# Editing a minibinder against a bacterial ABM domain protein

The target is a bacterial ABM domain-containing protein, and the sequence shown may be a single domain of it. The binder is a 74-residue helical minibinder.

Target sequence: MITEHALLPVIPGREEDFEAAFAQARHIIASMPGFLAMSLSRSIESPQTYLLLVEWESLEDHTVGFRGSPGYQQWRSTLHRFYEPFPVVEHFETVSAAPKAAS

Starting binder: QPLYTLRERVLRMGENNGGLNPEEPKALATALEAARTLEEQKAVMKRYAEKLKISPEGQDWLEDAWKEHLAAQQ

Modelled complex:
Amino acid sequence: MITEHALLPVIPGREEDFEAAFAQARHIIASMPGFLAMSLSRSIESPQTYLLLVEWESLEDHTVGFRGSPGYQQWRSTLHRFYEPFPVVEHFETVSAAPKAAS
Amino acid sequence: QPLYTLRERVLRMGENNGGLNPEEPKALATALEAARTLEEQKAVMKRYAEKLKISPEGQDWLEDAWKEHLAAQQ
């Protein structure tokens, strides 16, 4: 399981438009082979910055599968316009996790 | 908010991708502004991508900015 991580620098003043565009686009990536989960979070300290986390079965599901799909082109045309500059995208292997315990 | 020029976007991309020779982002920006076709732009990006550590997605972002620039000049 691979975590895709990006801090998204959204153009100041475009935050609400970005969130609306993301809500429309999220089904694209969610329909991809190997997609497991995702979240988009807005930074409290820096409200123009967003945290994107996507869980994939494998690295190649993101870097080859999604990146090479028609869905990526729609994702690109919908969302890339909101970034300045383009974000650094990184990937992590999960080594420890703890769900909330059942009471 | 004002849109950055293509040159400024390339320079900021170079800064974001690490401390490279500052002449390389300037050379890339100049070559991109001289490109007359999408094919010429892609050839320029391929030449610089490894040196500037520009991701394939970052290249797409610059390409889209270039296309918007050309469209605005109609």
């Amino acid at each position: 399981m691979i975590t895709e991580h990006a801090l998204l620098p959204v153009i100041p003043g475009r935050e609400e438009d970005f969130e609306a565009a993301f809500a429309q686009a999220r089904h694209i990536i969610a329909s991809m082979p190997g997609f497991l989960a995702m979240s988009l979070s807005r930074s409290i300290e820096s409200p123009q910055t967003y945290l994107l986390l996507v869980e994939w079965e494998s690295l190649e599901d993101h870097t080859v599968g999604f990146r090479g799909s028609p869905g990526y082109q729609q994702w690109r045309s919908t969302l890339h316009r909101f970034y300045e500059p383009f974000p650094v995208v990184e990937h992590f292997e999960t080594v420890s996790a703890a769900p909330k315990a059942a009471s | 908010q004002p849109l950055y020029t293509l040159r400024e976007r390339v320079l900021r991309m170079g800064e974001n991708n690490g401390g490279l020779n500052p002449e390389e982002p300037k050379a890339l920006a100049t070559a991109l502004e001289a490109a007359r076709t999408l094919e010429e732009q892609k050839a320029v990006m391929k030449r610089y991508a490894e040196k500037l550590k520009i991701s394939p997605e970052g290249q797409d972002w610059l390409e889209d900015a270039w296309k918007e620039h050309l469209a605005a000049q109609q």

The site has a helical part, carrying target Arg67, Tyr72, Arg76 and His80, and a loop running from Tyr83 to Val88. Target Ile11 lies in another loop.

In the starting binder, Glu57, Asp60, Glu63 and Asp64 of helix 4 form salt bridges with the target's arginines, while Trp61 rests against target His80, Glu84, Pro85 and Phe86. Binder helix 1 follows the target loop, with Arg9 and Arg12 pairing with its Glu84.

All structures and outcomes here are computed, so every statement about binding is a prediction rather than a measurement.

## 1. Mutant R9P/D64N

What happens with proline at binder position 9 in helix 1 and asparagine at position 64 in helix 4?

Result: The modelled interaction gets much weaker, and the starting design is kept. Binder Arg9 normally forms a salt bridge with target Glu84, as does binder Asp64 with target Arg76. The mutant lacks these charges and cannot be placed reliably on the target. Proline may also distort helix 1, but the effects of the edits cannot be separated.

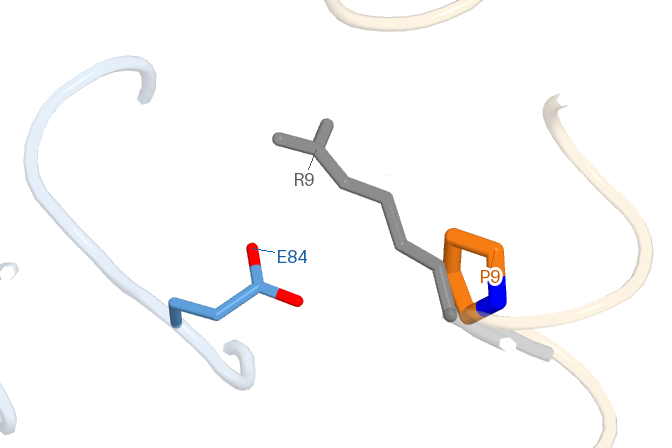
R9P near target Glu84, with the mutant overlaid on the earlier pose, the old side chain gray, the new one orange and the target blue. Here and below, any dashes link polar atoms that lie close in one sampled model; the discussion ignores those that don't recur across predictions.

## 2. Mutant N17R

How does the binder fare with arginine in place of Asn17 in helix 1?

Result: Predicted binding becomes much stronger, making this the best design so far. Binder Asn17 has no consistent contact with the target, whereas Arg17 lies against target Val88. The longer side chain probably spans a gap that asparagine cannot, extending the interface along the loop. N17R is carried forward.

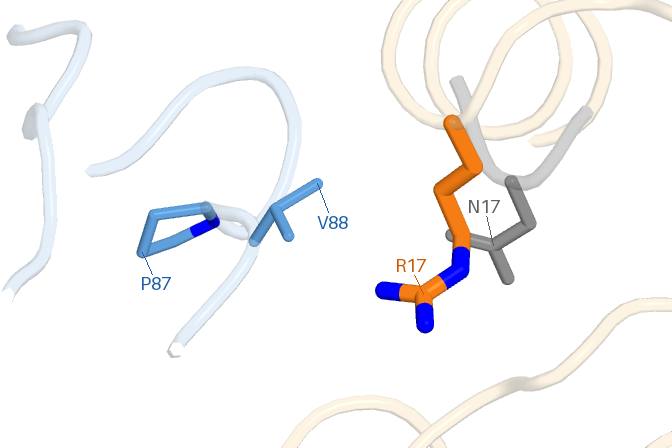
N17R with target Pro87 and Val88.

## 3. Mutant K26A

Does trimming binder Lys26 in helix 2 to alanine make a difference?

Result: The modelled interaction is about the same, and the edit is not kept. Neither side chain makes a lasting contact with the target, which probably explains why the lost charge matters so little.

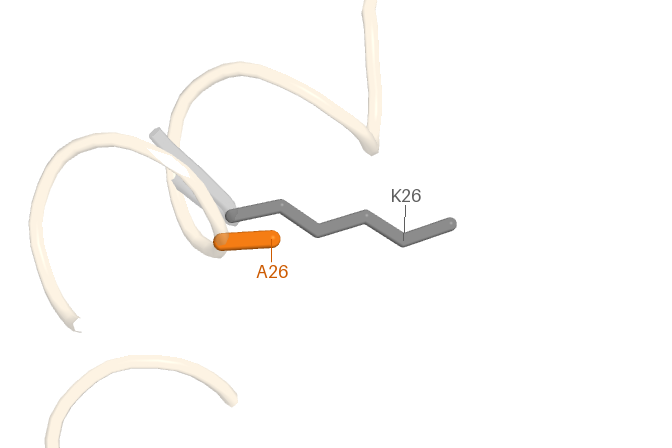
K26A, with no target residue near enough to draw.

## 4. Mutant P25W

What follows when binder Pro25 in helix 2 becomes tryptophan?

Result: Predicted binding is essentially unchanged, so the N17R design stays in place. Like proline, the large indole ring finds no regular partner on the target. Elsewhere, binder Arg17 gains a hydrogen bond to the backbone of target Phe86, binder Asn16 loses its packing against target Pro85, and binder Lys67 approaches the similarly charged target Arg76. These shifts may offset one another.

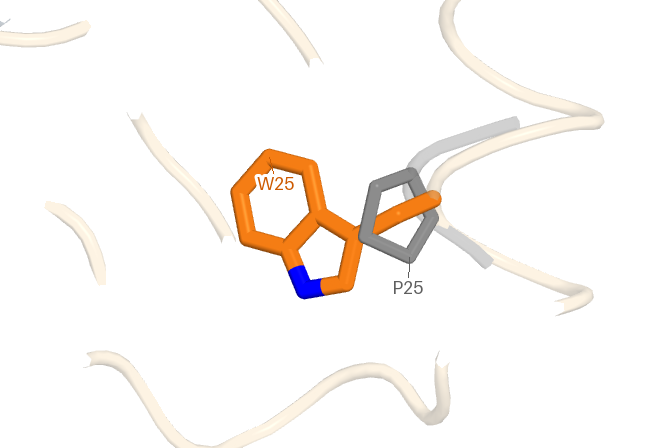
P25W, with no target residue within drawing range.

## 5. Mutant R12L/D64P

What is the effect of leucine at binder position 12 in helix 1, together with proline at position 64?

Result: A much weaker interaction is predicted, and both edits are dropped. Binder Arg12 pairs with target Glu84 and leans on Pro85, while binder Asp64 pairs with target Arg76. Neither replacement can form a salt bridge, and proline may disrupt helix 4. The mutant has no dependable bound arrangement, and either edit could be responsible.

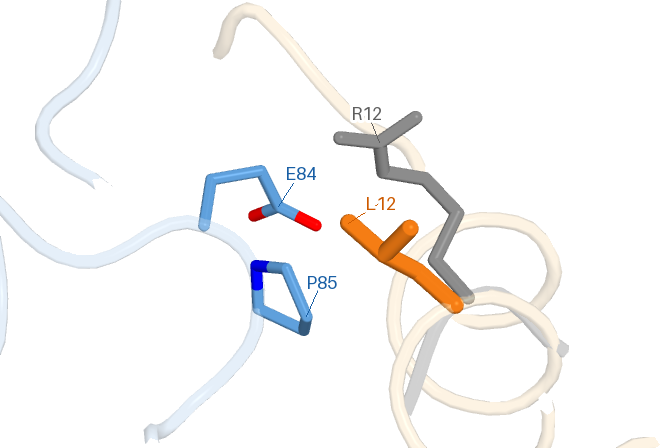
R12L overlaid on the earlier pose, with target Glu84 and Pro85.

## 6. Mutant L3I

Does it matter whether binder position 3, in a loop, holds leucine or isoleucine?

Result: The computed interaction holds roughly level, and Leu3 stays. Both residues only graze target Ile11, so moving the branch point of this hydrophobic side chain appears to change little.

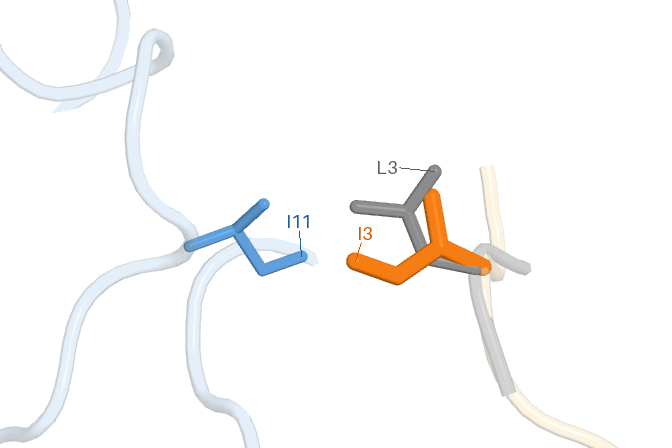
L3I beside target Ile11.

## 7. Mutant D64E

What happens when binder Asp64 in helix 4 becomes glutamate?

Result: The modelled interaction weakens sharply, so Asp64 is retained. Aspartate forms a salt bridge with target Arg76, but with glutamate the binder's position on the target becomes uncertain. The charge is the same and the side chain only a methylene longer, which suggests that this position depends on geometry and that a negative charge alone is not enough.

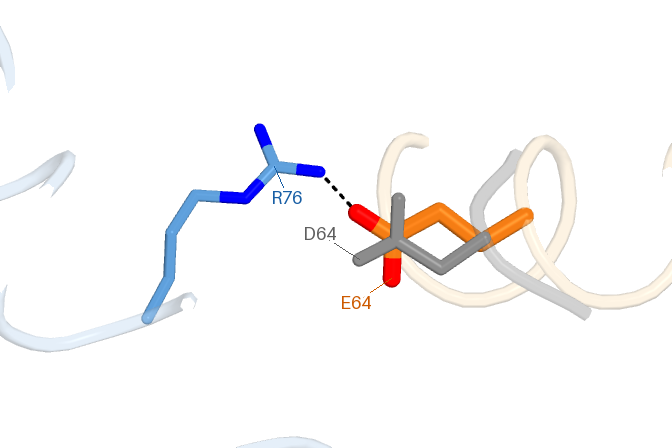
D64E with target Arg76.

## 8. Mutant G58A/D64M

How does binder helix 4 respond to alanine at position 58 and methionine at position 64?

Result: Binding is predicted to be far weaker, and neither edit is kept. Binder Gly58 lightly brushes target Phe86, and binder Asp64 pairs with target Arg76, whereas the mutant yields no trustworthy complex. Methionine cannot supply that salt bridge, and alanine's methyl group might crowd the interface. Their shares in the loss are unknown.

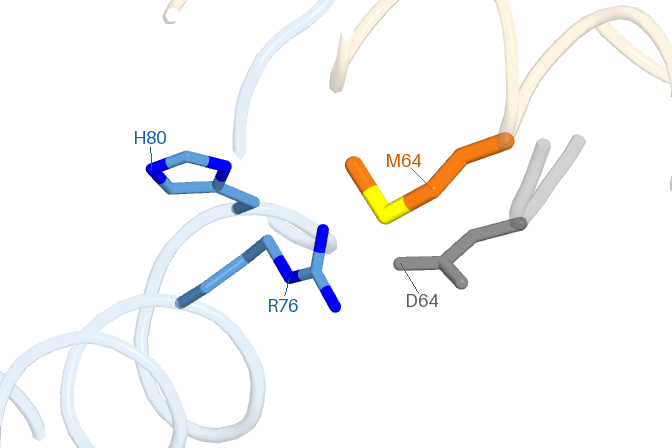
D64M with target Arg76 and His80.

## 9. Mutant D60E

What does glutamate do in place of binder Asp60 in helix 4?

Result: It makes the modelled interaction much weaker and is discarded. Binder Asp60 bridges target Arg67 and Arg76, rests against Arg76 and hydrogen-bonds to Tyr72. With glutamate, no convincing placement of the binder emerges. The extra length probably pushes the carboxylate beyond the spot where these partners converge.

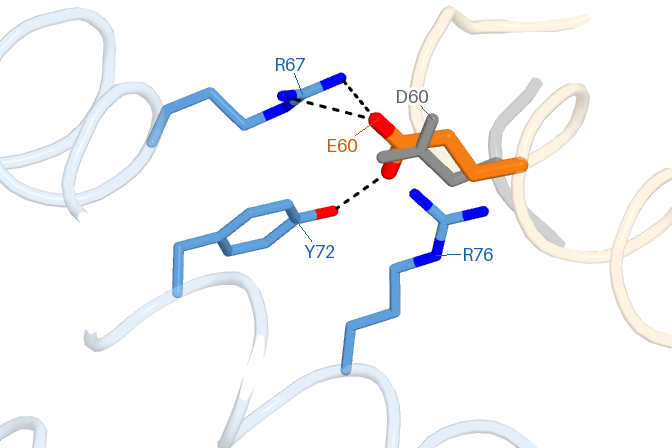
D60E among target Arg67, Tyr72 and Arg76.

## 10. Mutant P25W/E57D

What comes of combining tryptophan at binder position 25 with aspartate at position 57 in helix 4?

Result: The modelled interaction gets stronger, and both edits join N17R in the best design so far. Like Glu57, binder Asp57 forms a salt bridge with target Arg67 and sits against Tyr72 and Phe86, although it no longer packs against Arg67. Binder Arg17 gains hydrogen bonds to the backbone of target Phe86 and Pro87, while binder Met13 eases away from Phe86.

Binder Trp25 still has no stable target contact, and P25W alone makes little difference in mutant 4. The shorter acid is therefore the likelier source of the gain, perhaps by letting the binder settle differently, though the edits could act together.

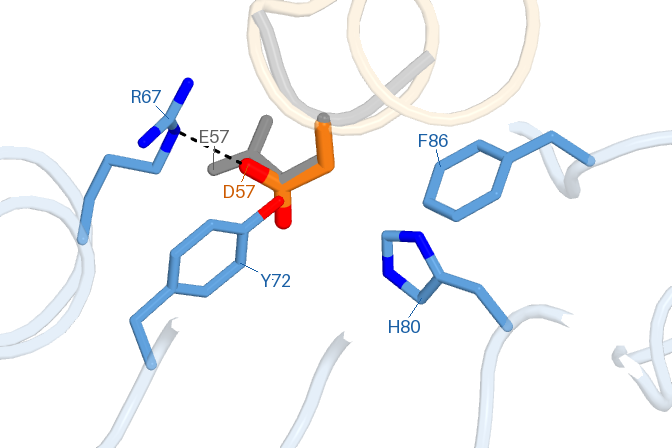
E57D with target Arg67, Tyr72, His80 and Phe86.

## 11. Mutant D57L

How does leucine compare with the new aspartate at binder position 57?

Result: Predicted binding is far weaker with leucine, so Asp57 stays. Binder Leu57 nestles against target Arg67, Tyr72 and Phe86, and binder Met13 regains its packing against Phe86, but the salt bridge to Arg67 is gone. Hydrophobic contact apparently cannot replace the charge pairing here.

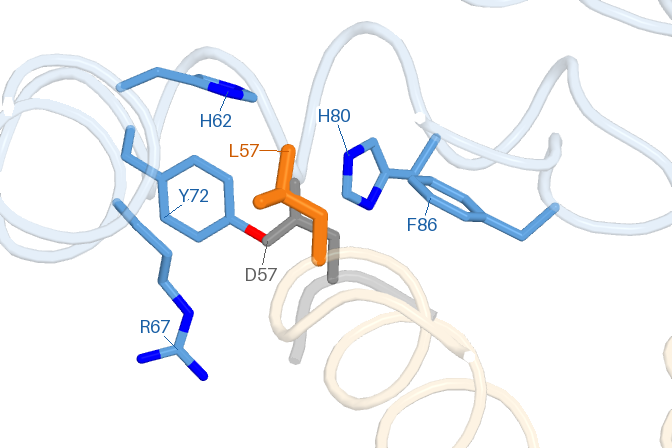
D57L with target His62, Arg67, Tyr72, His80 and Phe86.

## 12. Mutant D60N

What changes when binder Asp60 becomes asparagine?

Result: The computed interaction weakens greatly, and the edit is set aside. Binder Asn60 still touches target Arg76 but lacks the salt bridges to Arg67 and Arg76. Target Tyr72 now hydrogen-bonds to binder Asp57 instead. Further away, binder Arg12 and Arg17 lose their packing against target Pro85 and Val88, respectively. Taken with D60E, this suggests that position 60 needs both the charge and the length of aspartate.

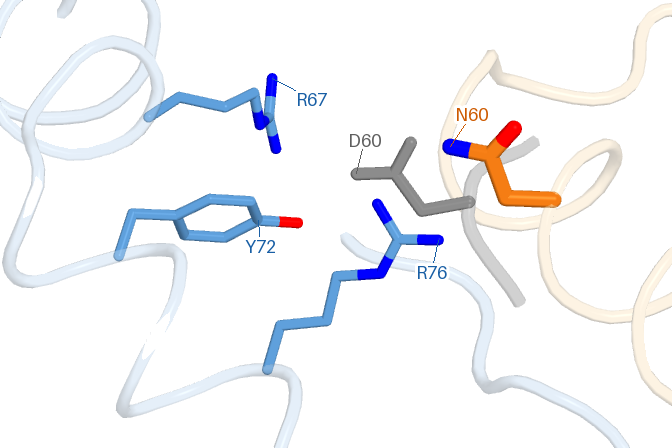
D60N with target Arg67, Tyr72 and Arg76.

## 13. Mutant M13I

What is the effect of exchanging binder Met13 in helix 1 for isoleucine?

Result: The modelled interaction becomes much weaker, and Met13 remains. Either residue only skims target Pro85 and Phe86, so the direct contacts do not explain the loss. However, binder Arg17 loses its hydrogen bonds to the backbone of target Phe86 and Pro87. Isoleucine branches close to the main chain and may shift helix 1 enough to break them.

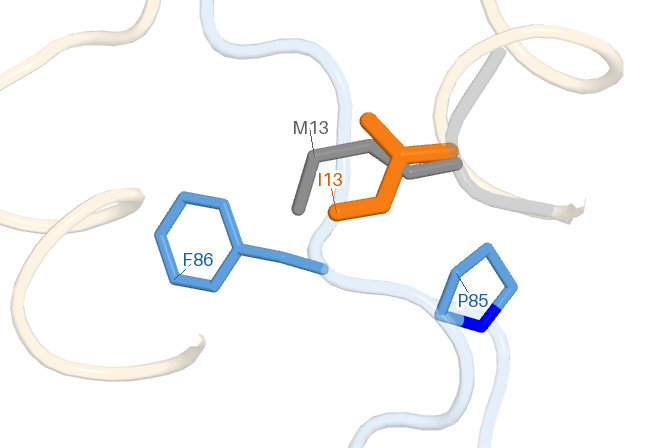
M13I near target Pro85 and Phe86.

## 14. Mutant R17M/W61F

How does the binder fare with methionine at position 17 and phenylalanine at position 61 in helix 4?

Result: Much weaker binding is predicted, and neither edit goes forward. Binder Met17 loses arginine's hydrogen bonds to the target loop and scarcely reaches target Val88. Binder Trp61 lies against target His80, Glu84, Pro85 and Phe86 and hydrogen-bonds to the backbone of His80 and Tyr83. Phenylalanine, smaller and without a ring NH, keeps only the Phe86 contact.

Binder Arg12 moves its packing from target Pro85 to Glu84, and binder Met13 and Asn16 gain contacts with target Phe86, apparently without making up the difference. Both edits may contribute to the loss.

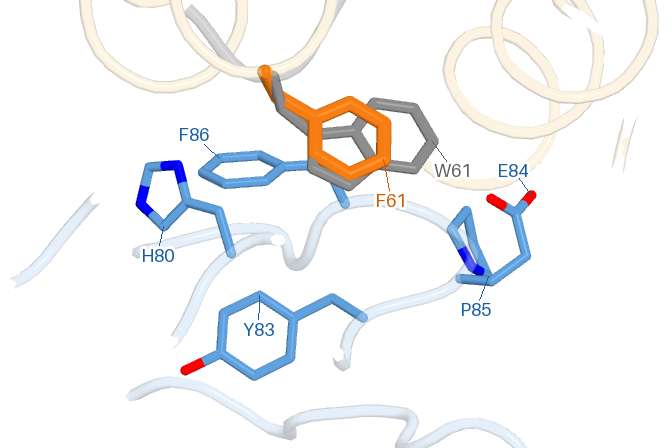
W61F with target His80, Tyr83, Glu84, Pro85 and Phe86.

## 15. Mutant Y4N/W61F

What if W61F is paired instead with asparagine in place of the binder's loop residue Tyr4?

Result: The modelled interaction again gets far weaker, leaving the best design so far unchanged. Binder Tyr4 rests against target Glu84, which Asn4 hardly reaches, and binder Phe61 again contacts only target Phe86. New contacts from binder Arg12, Met13 and Pro56 do not appear to compensate. The repeated pattern points to a role for tryptophan, but W61F is never tested alone.

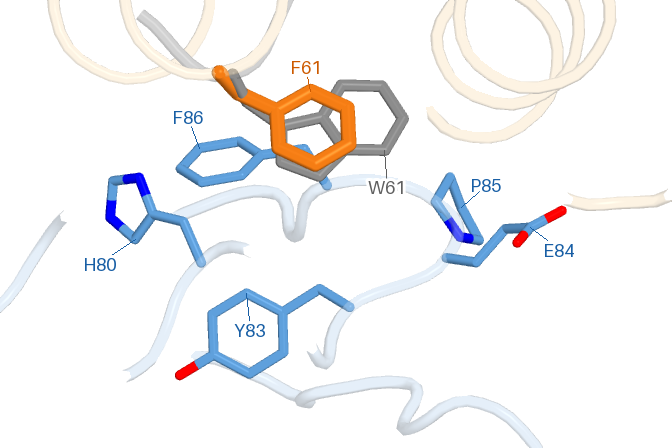
W61F in the Y4N/W61F mutant, with target His80 and Tyr83 through Phe86.

## 16. Mutant G14A/A27E

What do alanine at binder position 14 in helix 1 and glutamate at position 27 in helix 2 do together?

Result: They weaken the predicted interaction greatly and are not adopted. Neither position has a consistent target contact before or after. Yet binder Arg17 loses its hydrogen bond to the backbone of target Phe86 and its packing against Val88, while binder Met13 returns to Phe86. An indirect shift of helix 1 is plausible, but it cannot be assigned to either edit.

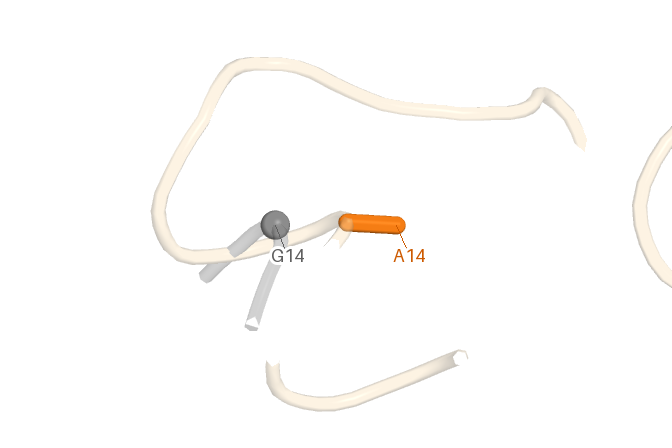
G14A, with no target residue close enough to show.

## The final design and what this target wants

The best design overall is mutant 10, which carries N17R/P25W/E57D relative to the start. Its modelled interaction is much stronger than the starting binder's, and its interface is predicted with confidence.

Final binder: QPLYTLRERVLRMGENRGGLNPEEWKALATALEAARTLEEQKAVMKRYAEKLKISPDGQDWLEDAWKEHLAAQQ

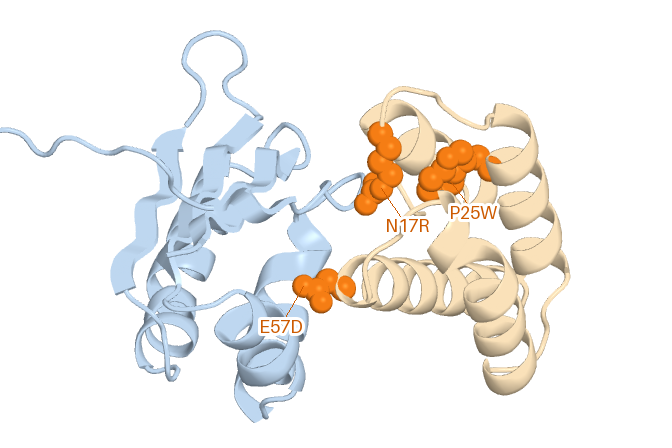
The whole final complex, with the target pale blue, the binder pale orange and the side chains changed by N17R/P25W/E57D as orange spheres.

Opposite target Arg67 and Arg76, the predictions favor short acidic side chains: aspartate at binder positions 57, 60 and 64. Along the target loop, they favor arginine at binder position 17, long enough to reach target Val88 and able to donate hydrogen bonds to the nearby backbone. They also support keeping binder Trp61 against target His80 and the loop, and binder Tyr4, Arg9 and Arg12 around target Glu84, although that evidence comes from paired edits.

On the binder, the predictions argue against lengthening Asp60 or Asp64, removing the charge at position 57 or 60, and putting isoleucine at position 13. Prolines at positions 9 and 64 and the G14A/A27E pair also call for caution. Positions 3, 25 and 26 tolerate the edits tried, but a residue with little direct contact can still matter, possibly by holding its neighbours in place.